Redesigning a small binder against a chemoreceptor zinc-binding domain, one substitution at a time

The target is a chemoreceptor zinc-binding domain-containing protein from a Persephonella species, and the chain used here may be only one domain of it. Proteins of this family help bacteria sense their surroundings. The binder is a minibinder of 81 residues, and both chains are numbered from their first residue.

The target's sequence: MKNENEILNEIDIYISYHLICLNKLIKAFNGKTKPELTDCHSCPFGKKFNELKNINHLSAKIKTFINEIDNIHCDFHHVTYTASKEGLSWEKLEKLNKISDLLVLKLLKLKMIIKNSN

The starting binder's sequence: QSLRTIKLPYGLFMRLYRRAKHIFDRSDEKTAPLPAKNEDGERFLVNFIKEDDGSITYTVTDEKGEEAELVLIEGADDLLQ

Computed backbone of the complex, before any changes:
């Protein structure tokens, strides 16, 4: 059973991993190279985060936030896939950046909800 | 040559800088091209660079990929401290 501190530490790692991934993606688009594409549940973030859905002792509120974050992360992957097929545009870059900002915000809010659950 | 200037509120620049610093502190990335848009609707990248001495510098490229100069201005974000 994962304890509260373990989950909080994992969330910090998820935020860092996502931001580094986004940075590499922007560089690939700027360098006119194809980024490596995965299904949103096949990437390291998606696999680990999807496992949180199965933790039975988490409150319904926390599980709702986890599901919301999973959806935002999959939307990020969908936009990335679209950009790889249609080419990077400023519109796509802005959309990726907005989705990424929302993802990070929700992860930070999840941390606060978990901390405050006791 | 005279470079195009792009205005950006100082507070928004600092959010981009902190994002770049976070990436550099937690990875081996040496560059971080972060997209931005100012109040005039101008689109650009702030290209942060981690130097060998650990300092962070930047360049700016506009929407067309051409080099530009950033002018930091006061805005509502700067007044919030």
């Amino acid at each position: 059973m994962k304890n509260e501190n373990e989950i909080l530490n994992e969330i910090d790692i998820y935020i860092s991993y996502h931001l580094i991934c986004l940075n590499k993606l922007i560089k690939a688009f700027n360098g006119k190279t194809k980024p490596e594409l995965t299904d949103c549940h096949s990437c390291p973030f998606g696999k680990k985060f999807n496992e949180l859905k199965n933790i039975n002792h988490l409150s319904a509120k926390i599980k709702t936030f986890i599901n919301e974050i999973d959806n935002i992360h999959c939307d990020f992957h969908h936009v990335t896939y679209t950009a790889s097929k249609e080419g990077l545009s400023w519109e796509k870059l802005e959309k990726l950046n907005k989705i990424s900002d929302l993802l990070v915000l929700k992860l930070l809010k999840l941390k606060m909800i978990i901390k405050n659950s006791n | 040559q005279s470079l195009r200037t792009i205005k950006l509120p100082y507070g928004l620049f600092m959010r981009l800088y902190r994002r770049a610093k976070h990436i550099f502190d937690r990875s081996d990335e040496k560059t971080a091209p972060l997209p931005a848009k100012n109040e005039d609707g101008e689109r650009f990248l702030v290209n942060f660079i981690k130097e060998d001495d650990g300092s962070i510098t930047y360049t700016v490229t506009d929407e067309k990929g051409e080099e530009a100069e950033l002018v930091l201005i006061e805005g509502a974000d700067d007044l919030l401290q």

The site is a helical surface. On one side, the target's Ile15, Ser16, Leu19, Ile20, Asn23, Ile26 and Lys27 form a mostly greasy strip with a few polar groups. On the other, the target's Trp90 and Leu93 sit among the acids Glu91, Glu94 and Asp101. The starting binder meets the first region with a helix and the loop after it, and the second largely with two strands. All the structures and all the effects on binding described here come from a structure prediction model; none has been measured in a laboratory. Each step tries a substitution on the reference, meaning the best design so far.

What does Pro33Met do to the binder's predicted affinity for the target? Pro33 sits in the binder's second strand and rests against the target's Ile26 and Lys27. Nothing meaningful: the prediction holds steady, and the reference stays as it is. Met33 keeps both neighbors, also touches the target's Asn30, and gains a hydrogen bond from its backbone to the target's Asn23. The likely reason for the tie is that one greasy side chain replaces another on the same patch.

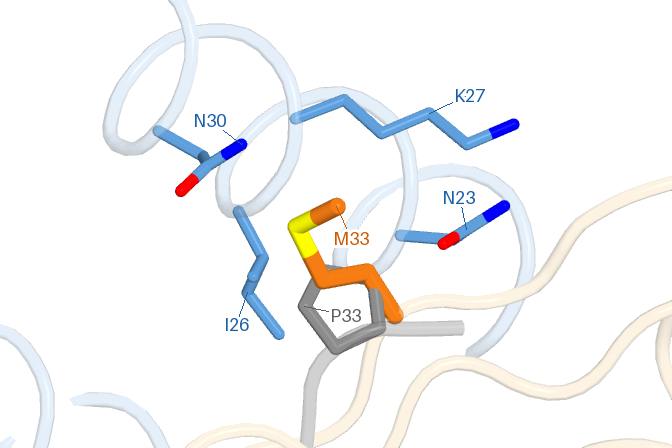
Close-up of Pro33Met, with the old side chain in gray, the new one in orange and the target's Asn23, Ile26, Lys27 and Asn30 in blue. Each close-up shows one of several predicted models, with close polar atoms joined by dashes; the text goes by what most predictions agree on, which may be fewer bonds.

Does Glu29Lys reduce the binder's predicted affinity? Glu29 lies in the loop after the binder's first helix, where it forms a salt bridge with the target's Lys27, hydrogen bonds to Asn23 and touches Lys24. Yes, by a large margin in the prediction, so the reference is kept. The model no longer settles on a trustworthy docked arrangement, which leaves no new contacts to read. A probable cause is charge: a lysine here would face the target's Lys24 and Lys27, and like charges repel.

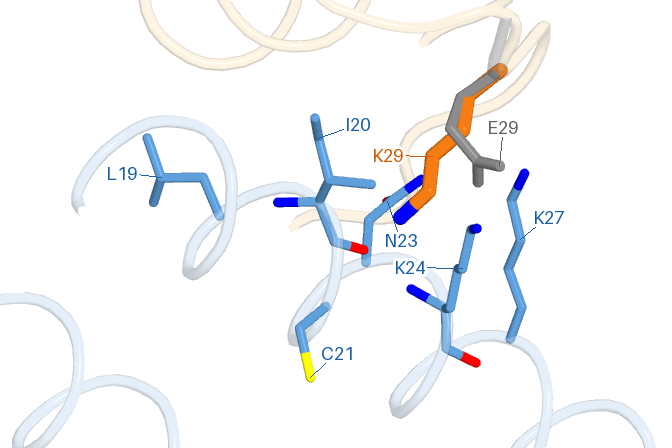
Close-up of Glu29Lys, the variant laid onto the earlier design's pose, with the target's Leu19, Ile20, Cys21, Asn23, Lys24 and Lys27.

We are choosing which designs to keep, so should the Glu63Asp variant be expected to bind worse than the reference? Glu63 is in a binder loop, where its backbone hydrogen bonds to the target's Trp90 and the residue lies against that ring. No, about the same is predicted, and the reference carries on unchanged. Asp63 makes the same two contacts. This probably reflects how little changes, since the acid is only slightly shorter and a backbone bond does not depend directly on the side chain.

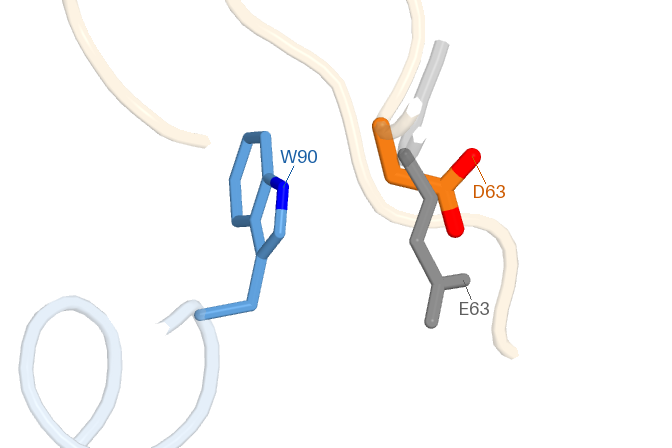
Close-up of Glu63Asp, with the target's Trp90.

What does Ile23Phe do to the predicted affinity? Ile23 is on the binder's first helix and nestles against the target's Leu19 and Asn23. It lowers it, and the predicted loss is large; the reference keeps Ile23. Phe23 still touches both residues and adds the target's Ile20, but nearby the binder's Glu29 loses its hydrogen bond to Asn23 and its contact with Lys24. The larger ring may fit poorly in this spot, though the contacts alone don't account for so big a drop.

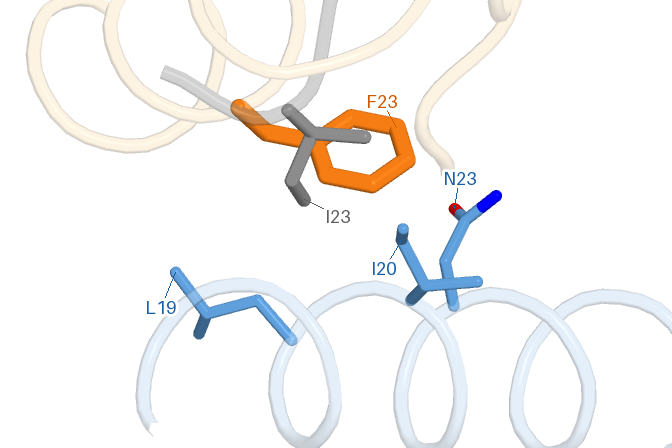
Close-up of Ile23Phe, with the target's Leu19, Ile20 and Asn23.

Does Phe44Leu reduce the binder's predicted affinity? Phe44, in the third strand, sits at the fringe of the interface and only grazes the target's Trp90. No, the prediction leaves it as it was, and the reference does not change. Leu44 grazes the same ring just as lightly. A side chain with so little contact probably has little to lose.

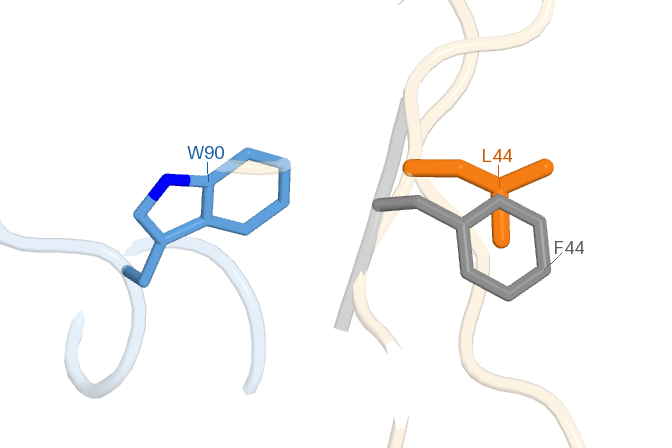
Close-up of Phe44Leu, with the target's Trp90.

Should a Glu29Leu variant be expected to bind worse than the reference? This returns to the loop glutamate that pairs with the target's Lys27, hydrogen bonds to Asn23 and touches Lys24. Yes, far worse is predicted, and Glu29 stays. Leu29 touches the target's Ile20 instead, while the binder's Ile23 and the backbone of its Thr31 both lose contacts with Asn23. Leucine brings no positive charge of its own, so the simplest inference is that losing the negative charge beside the target's lysines is already costly.

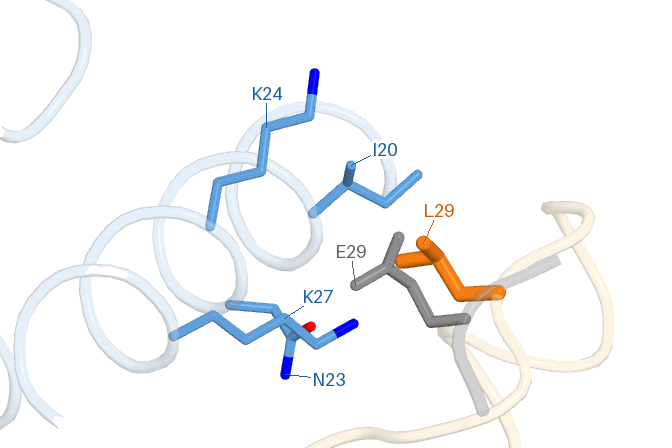
Close-up of Glu29Leu, with the target's Ile20, Asn23, Lys24 and Lys27.

What does Pro35Ile do to the predicted affinity? Pro35, in the second strand, lies between the two halves of the site, against the target's Ile26, Leu93 and Asn97. Nothing meaningful; the prediction is level and the reference keeps its proline. Ile35 holds those three contacts and adds the target's Trp90. Elsewhere, Glu29 loses its contacts with Asn23 and Lys24, and Thr31 loses a backbone hydrogen bond to Asn23. The gains and losses may offset each other.

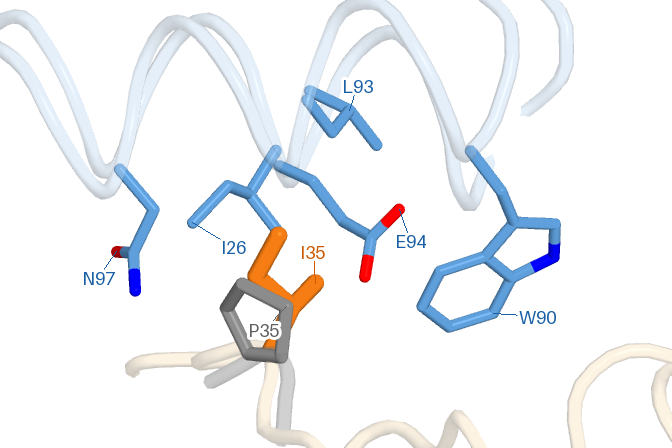
Close-up of Pro35Ile, with the target's Ile26, Trp90, Leu93, Glu94 and Asn97.

Does Pro35Phe reduce the binder's predicted affinity? The starting point is the same proline, touching the target's Ile26, Leu93 and Asn97. No, it is predicted to raise it, so Pro35Phe is carried forward and the reference now has Phe35. The new ring lies against the target's Trp90, Leu93, Glu94 and Asn97, and the binder's Leu45 picks up Ile26. The same Glu29 and Thr31 contacts disappear as with isoleucine. A plausible reason is the larger greasy surface offered to Trp90 and Leu93.

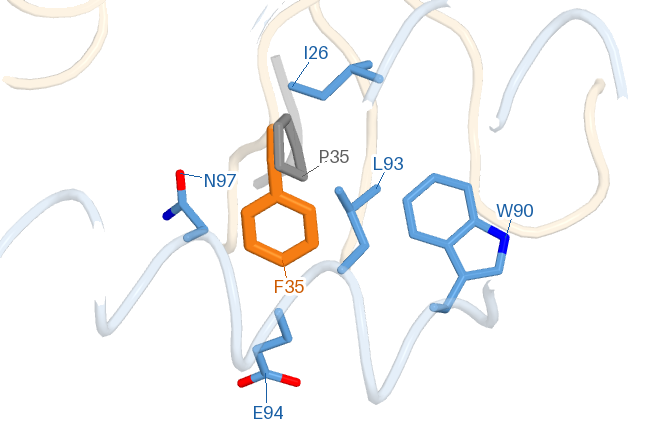
Close-up of Pro35Phe, with the target's Ile26, Trp90, Leu93, Glu94 and Asn97.

Is the Arg26Phe variant one to drop because it should bind worse than the new reference? Arg26, near the end of the binder's first helix, hydrogen bonds to the target's Ser16 and lies against it. No, about the same is predicted, and Arg26 remains. Phe26 still touches Ser16 without the hydrogen bond, while the binder's His22 side chain gains one to the backbone of the target's Asp12. The arginine's hydrogen bond seems to be worth little overall.

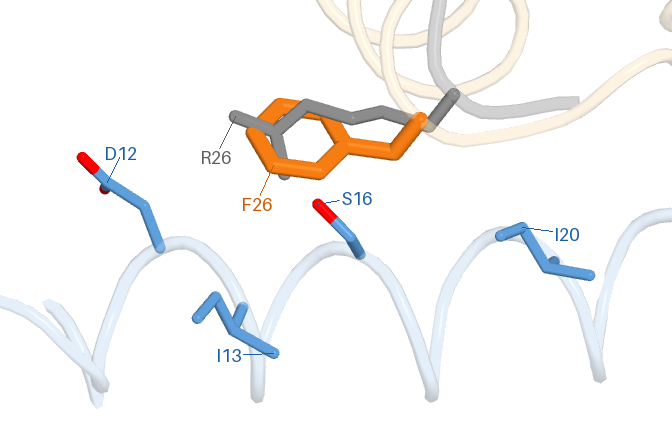
Close-up of Arg26Phe, with the target's Asp12, Ile13, Ser16 and Ile20.

What does Arg26Tyr do to the predicted affinity? The arginine being replaced is the one bonded to the target's Ser16. The affinity is again predicted to hold steady, and the reference is unchanged. Tyr26 touches the target's Asp12 and Ser16, while His22 loses its own hydrogen bond to Ser16. With arginine, phenylalanine and tyrosine all predicted level, this position appears tolerant of quite different side chains.

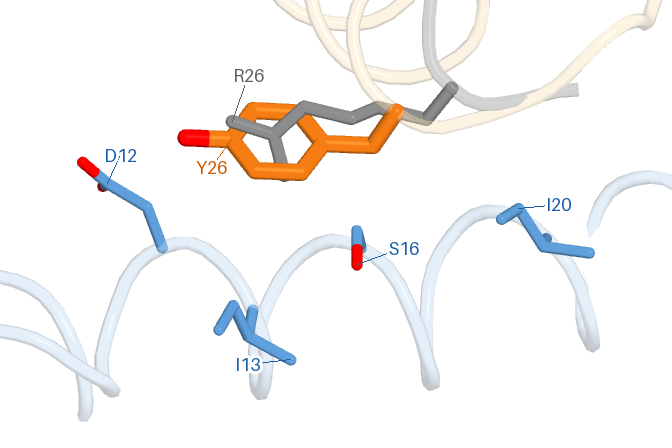
Close-up of Arg26Tyr, with the target's Asp12, Ile13, Ser16 and Ile20.

Does Phe35Leu reduce the binder's predicted affinity? It acts on the phenylalanine that now covers the target's Trp90, Leu93, Glu94 and Asn97. No, the prediction leaves it about where it was, and Phe35 stays in the reference. Leu35 keeps Trp90, Leu93 and Asn97 but gives up Glu94. Bulk and greasiness may therefore matter here more than an aromatic ring as such.

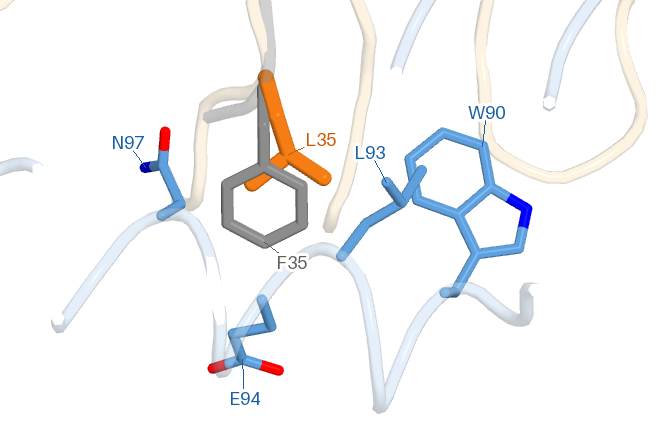
Close-up of Phe35Leu, with the target's Trp90, Leu93, Glu94 and Asn97.

Should we expect the Leu45Asp variant to bind worse than the reference? Leu45, in the third strand, is lodged against the target's Ile26 and Trp90. Yes, far worse is predicted, and the leucine is kept. Asp45 does little more than brush the target's Asn30. Around it, the binder's Arg43 loses its salt bridge with Glu91, and Glu63 loses its backbone hydrogen bond to Trp90. The likely cause is a charged group placed where the target offers a greasy surface.

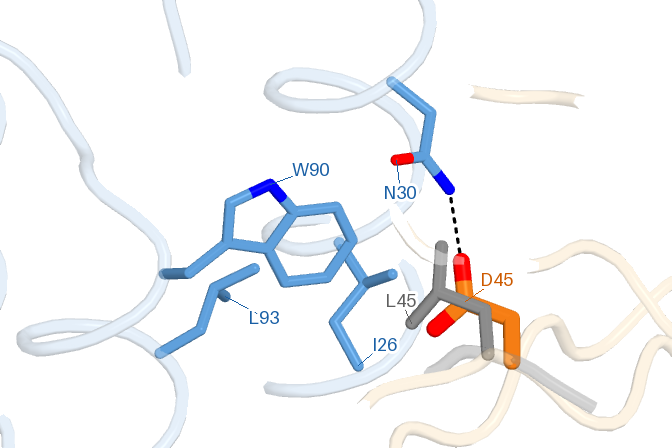
Close-up of Leu45Asp, with the target's Ile26, Asn30, Trp90 and Leu93.

What does Phe44Leu do to the predicted affinity now that the reference has Phe35? As before, Phe44 only skims the target's Trp90. Nothing meaningful is predicted, and the reference stands. Leu44 skims the same ring, and Thr31 gains a backbone hydrogen bond to the target's Asn23. The changed neighbor at position 35 does not seem to make this position any more sensitive.

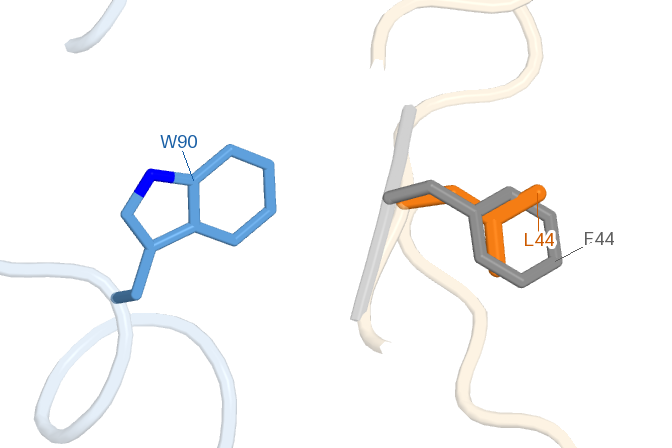
Close-up of Phe44Leu on the Phe35 reference, with the target's Trp90.

Does Leu34Tyr reduce the binder's predicted affinity? Leu34, in the second strand, has only a marginal contact with the target's Ile26. Yes, it is predicted to reduce it, so Leu34 stays. Tyr34 reaches the target's Asn97, and Glu29 regains its contacts with Asn23 and Lys24. But the binder's Arg19 loses its salt bridge with Asp101, and Phe35 loses its contact with Glu94. The bulkier ring may disturb its neighbors, although the mix of gains and losses doesn't settle the matter.

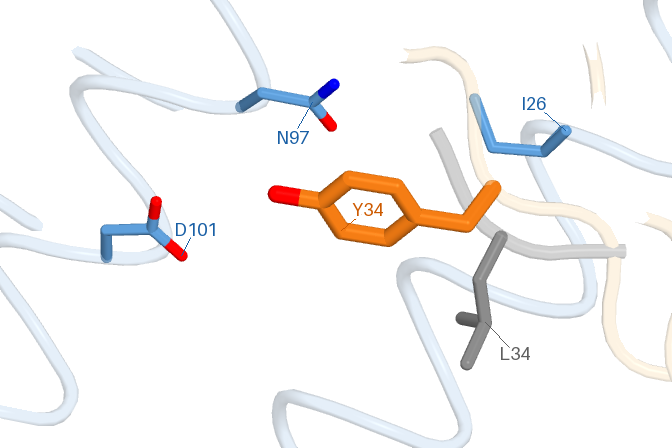
Close-up of Leu34Tyr, with the target's Ile26, Asn97 and Asp101.

Is Phe44Tyr expected to bind worse than the reference? The residue is the same one at the edge of the target's Trp90. No, about the same is predicted, and the reference is retained. Tyr44 has the same slight contact, and the binder's Leu79 now touches the target's Leu105. An added hydroxyl at the fringe probably has little to act on.

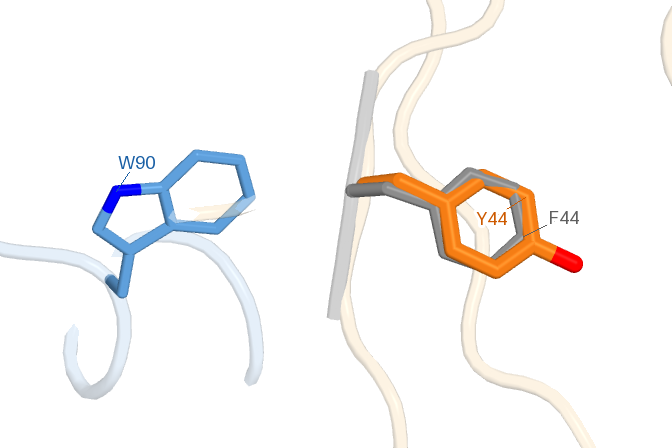
Close-up of Phe44Tyr, with the target's Trp90.

What does Ala32Leu do to the predicted affinity? Ala32 is a small residue in the second strand, just within reach of the target's Asn23. It is predicted to lower it, and the alanine stays. Leu32 presses more fully on Asn23, but the binder's Ile23 loses that same residue, and His22 swaps its hydrogen bond to Ser16 for one to the backbone of Asp12. The extra bulk may crowd a spot that suits a small side chain.

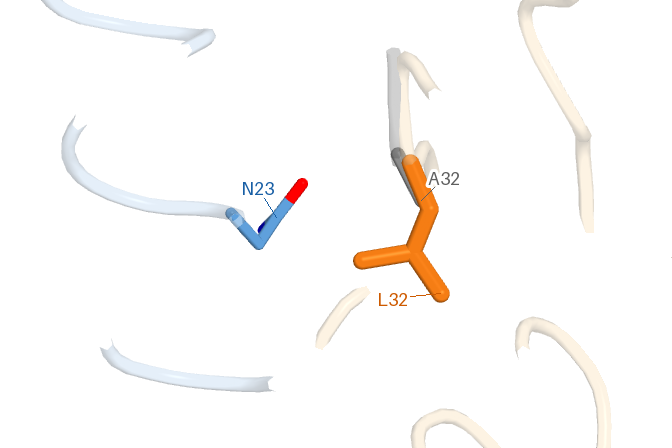
Close-up of Ala32Leu, with the target's Asn23.

Does Arg19Asn reduce the binder's predicted affinity? Arg19, on the first helix, touches the target's Leu19 and forms a salt bridge with its Asp101. No, it is predicted to raise it, so the substitution is carried forward and the reference now has both Phe35 and Asn19. Asn19 still touches Leu19 but has no salt bridge. Meanwhile His22 gains the target's Ile15, Ile23 gains Ile20, and Leu79 gains Leu105. Those extra greasy contacts may help, but nothing here shows why they follow from the change.

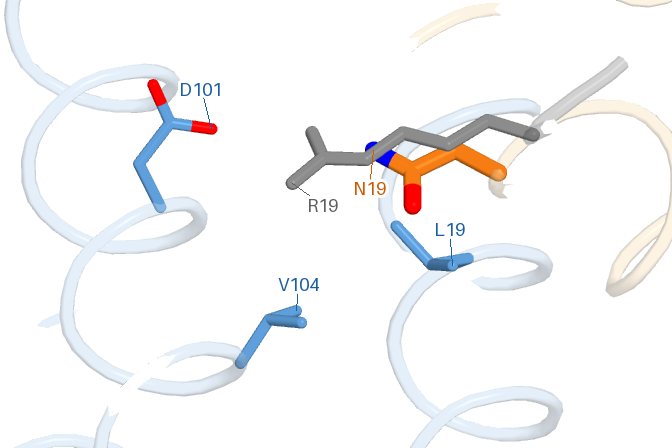
Close-up of Arg19Asn, with the target's Leu19, Asp101 and Val104.

Should the Arg43Asn variant bind worse than this reference? Arg43, in the third strand, lies against the target's Trp90 and Glu94 and forms salt bridges with Glu91 and Glu94. No, about the same is predicted, and Arg43 remains. Asn43 keeps only the contact with Trp90. Salt bridges at an exposed surface often add little, because the charges give up water to form them, and that may be the case here.

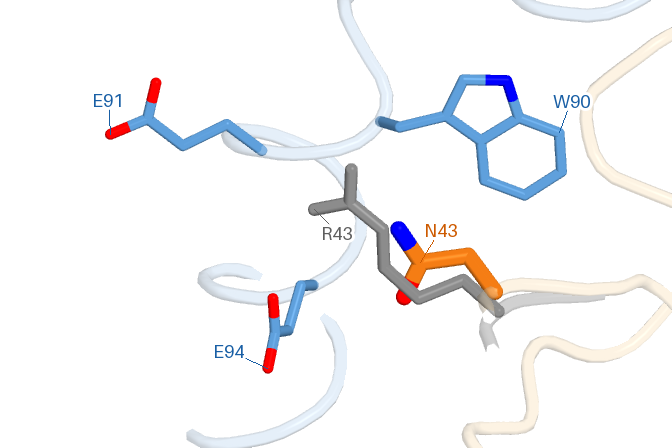
Close-up of Arg43Asn, with the target's Trp90, Glu91 and Glu94.

The best design overall is therefore the starting binder with Arg19Asn/Pro35Phe, and it is predicted to bind far better than the start. In its modelled complex, the binder's Arg15 forms a salt bridge with the target's Asp101.

The final binder's sequence: QSLRTIKLPYGLFMRLYRNAKHIFDRSDEKTAPLFAKNEDGERFLVNFIKEDDGSITYTVTDEKGEEAELVLIEGADDLLQ

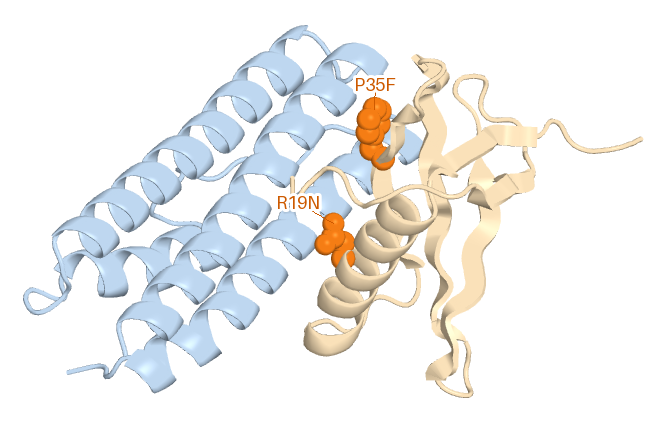
The whole final complex, with the target in pale blue, the binder in pale orange and the side chains that differ from the start as orange spheres.

What does this target want from a binder? The predictions favor a negative charge at position 29, facing the target's Lys24 and Lys27; both a lysine and a plain greasy residue there cost a great deal. They favor a greasy side chain at position 45, against the target's Ile26 and Trp90, and the one acid tried there fails badly. At position 35 they favor a large greasy residue over the target's Trp90 and Leu93. Phenylalanine improves on proline and leucine roughly matches it, but isoleucine gives no gain over proline, so shape seems to count as well as greasiness.

On the first helix, isoleucine suits position 23 and phenylalanine does not, while asparagine is preferred to arginine at position 19 for reasons the contacts leave open. Positions 32 and 34 are best left as alanine and leucine, since the one larger residue tried at each is predicted to weaken binding. Positions 26, 33, 43, 44 and 63 tolerate the changes tried, which makes them reasonable places to adjust other properties. Above all, the predictions advise against putting positive charge near the target's lysines, burying an acid against its Trp90, or assuming that every salt bridge earns its place.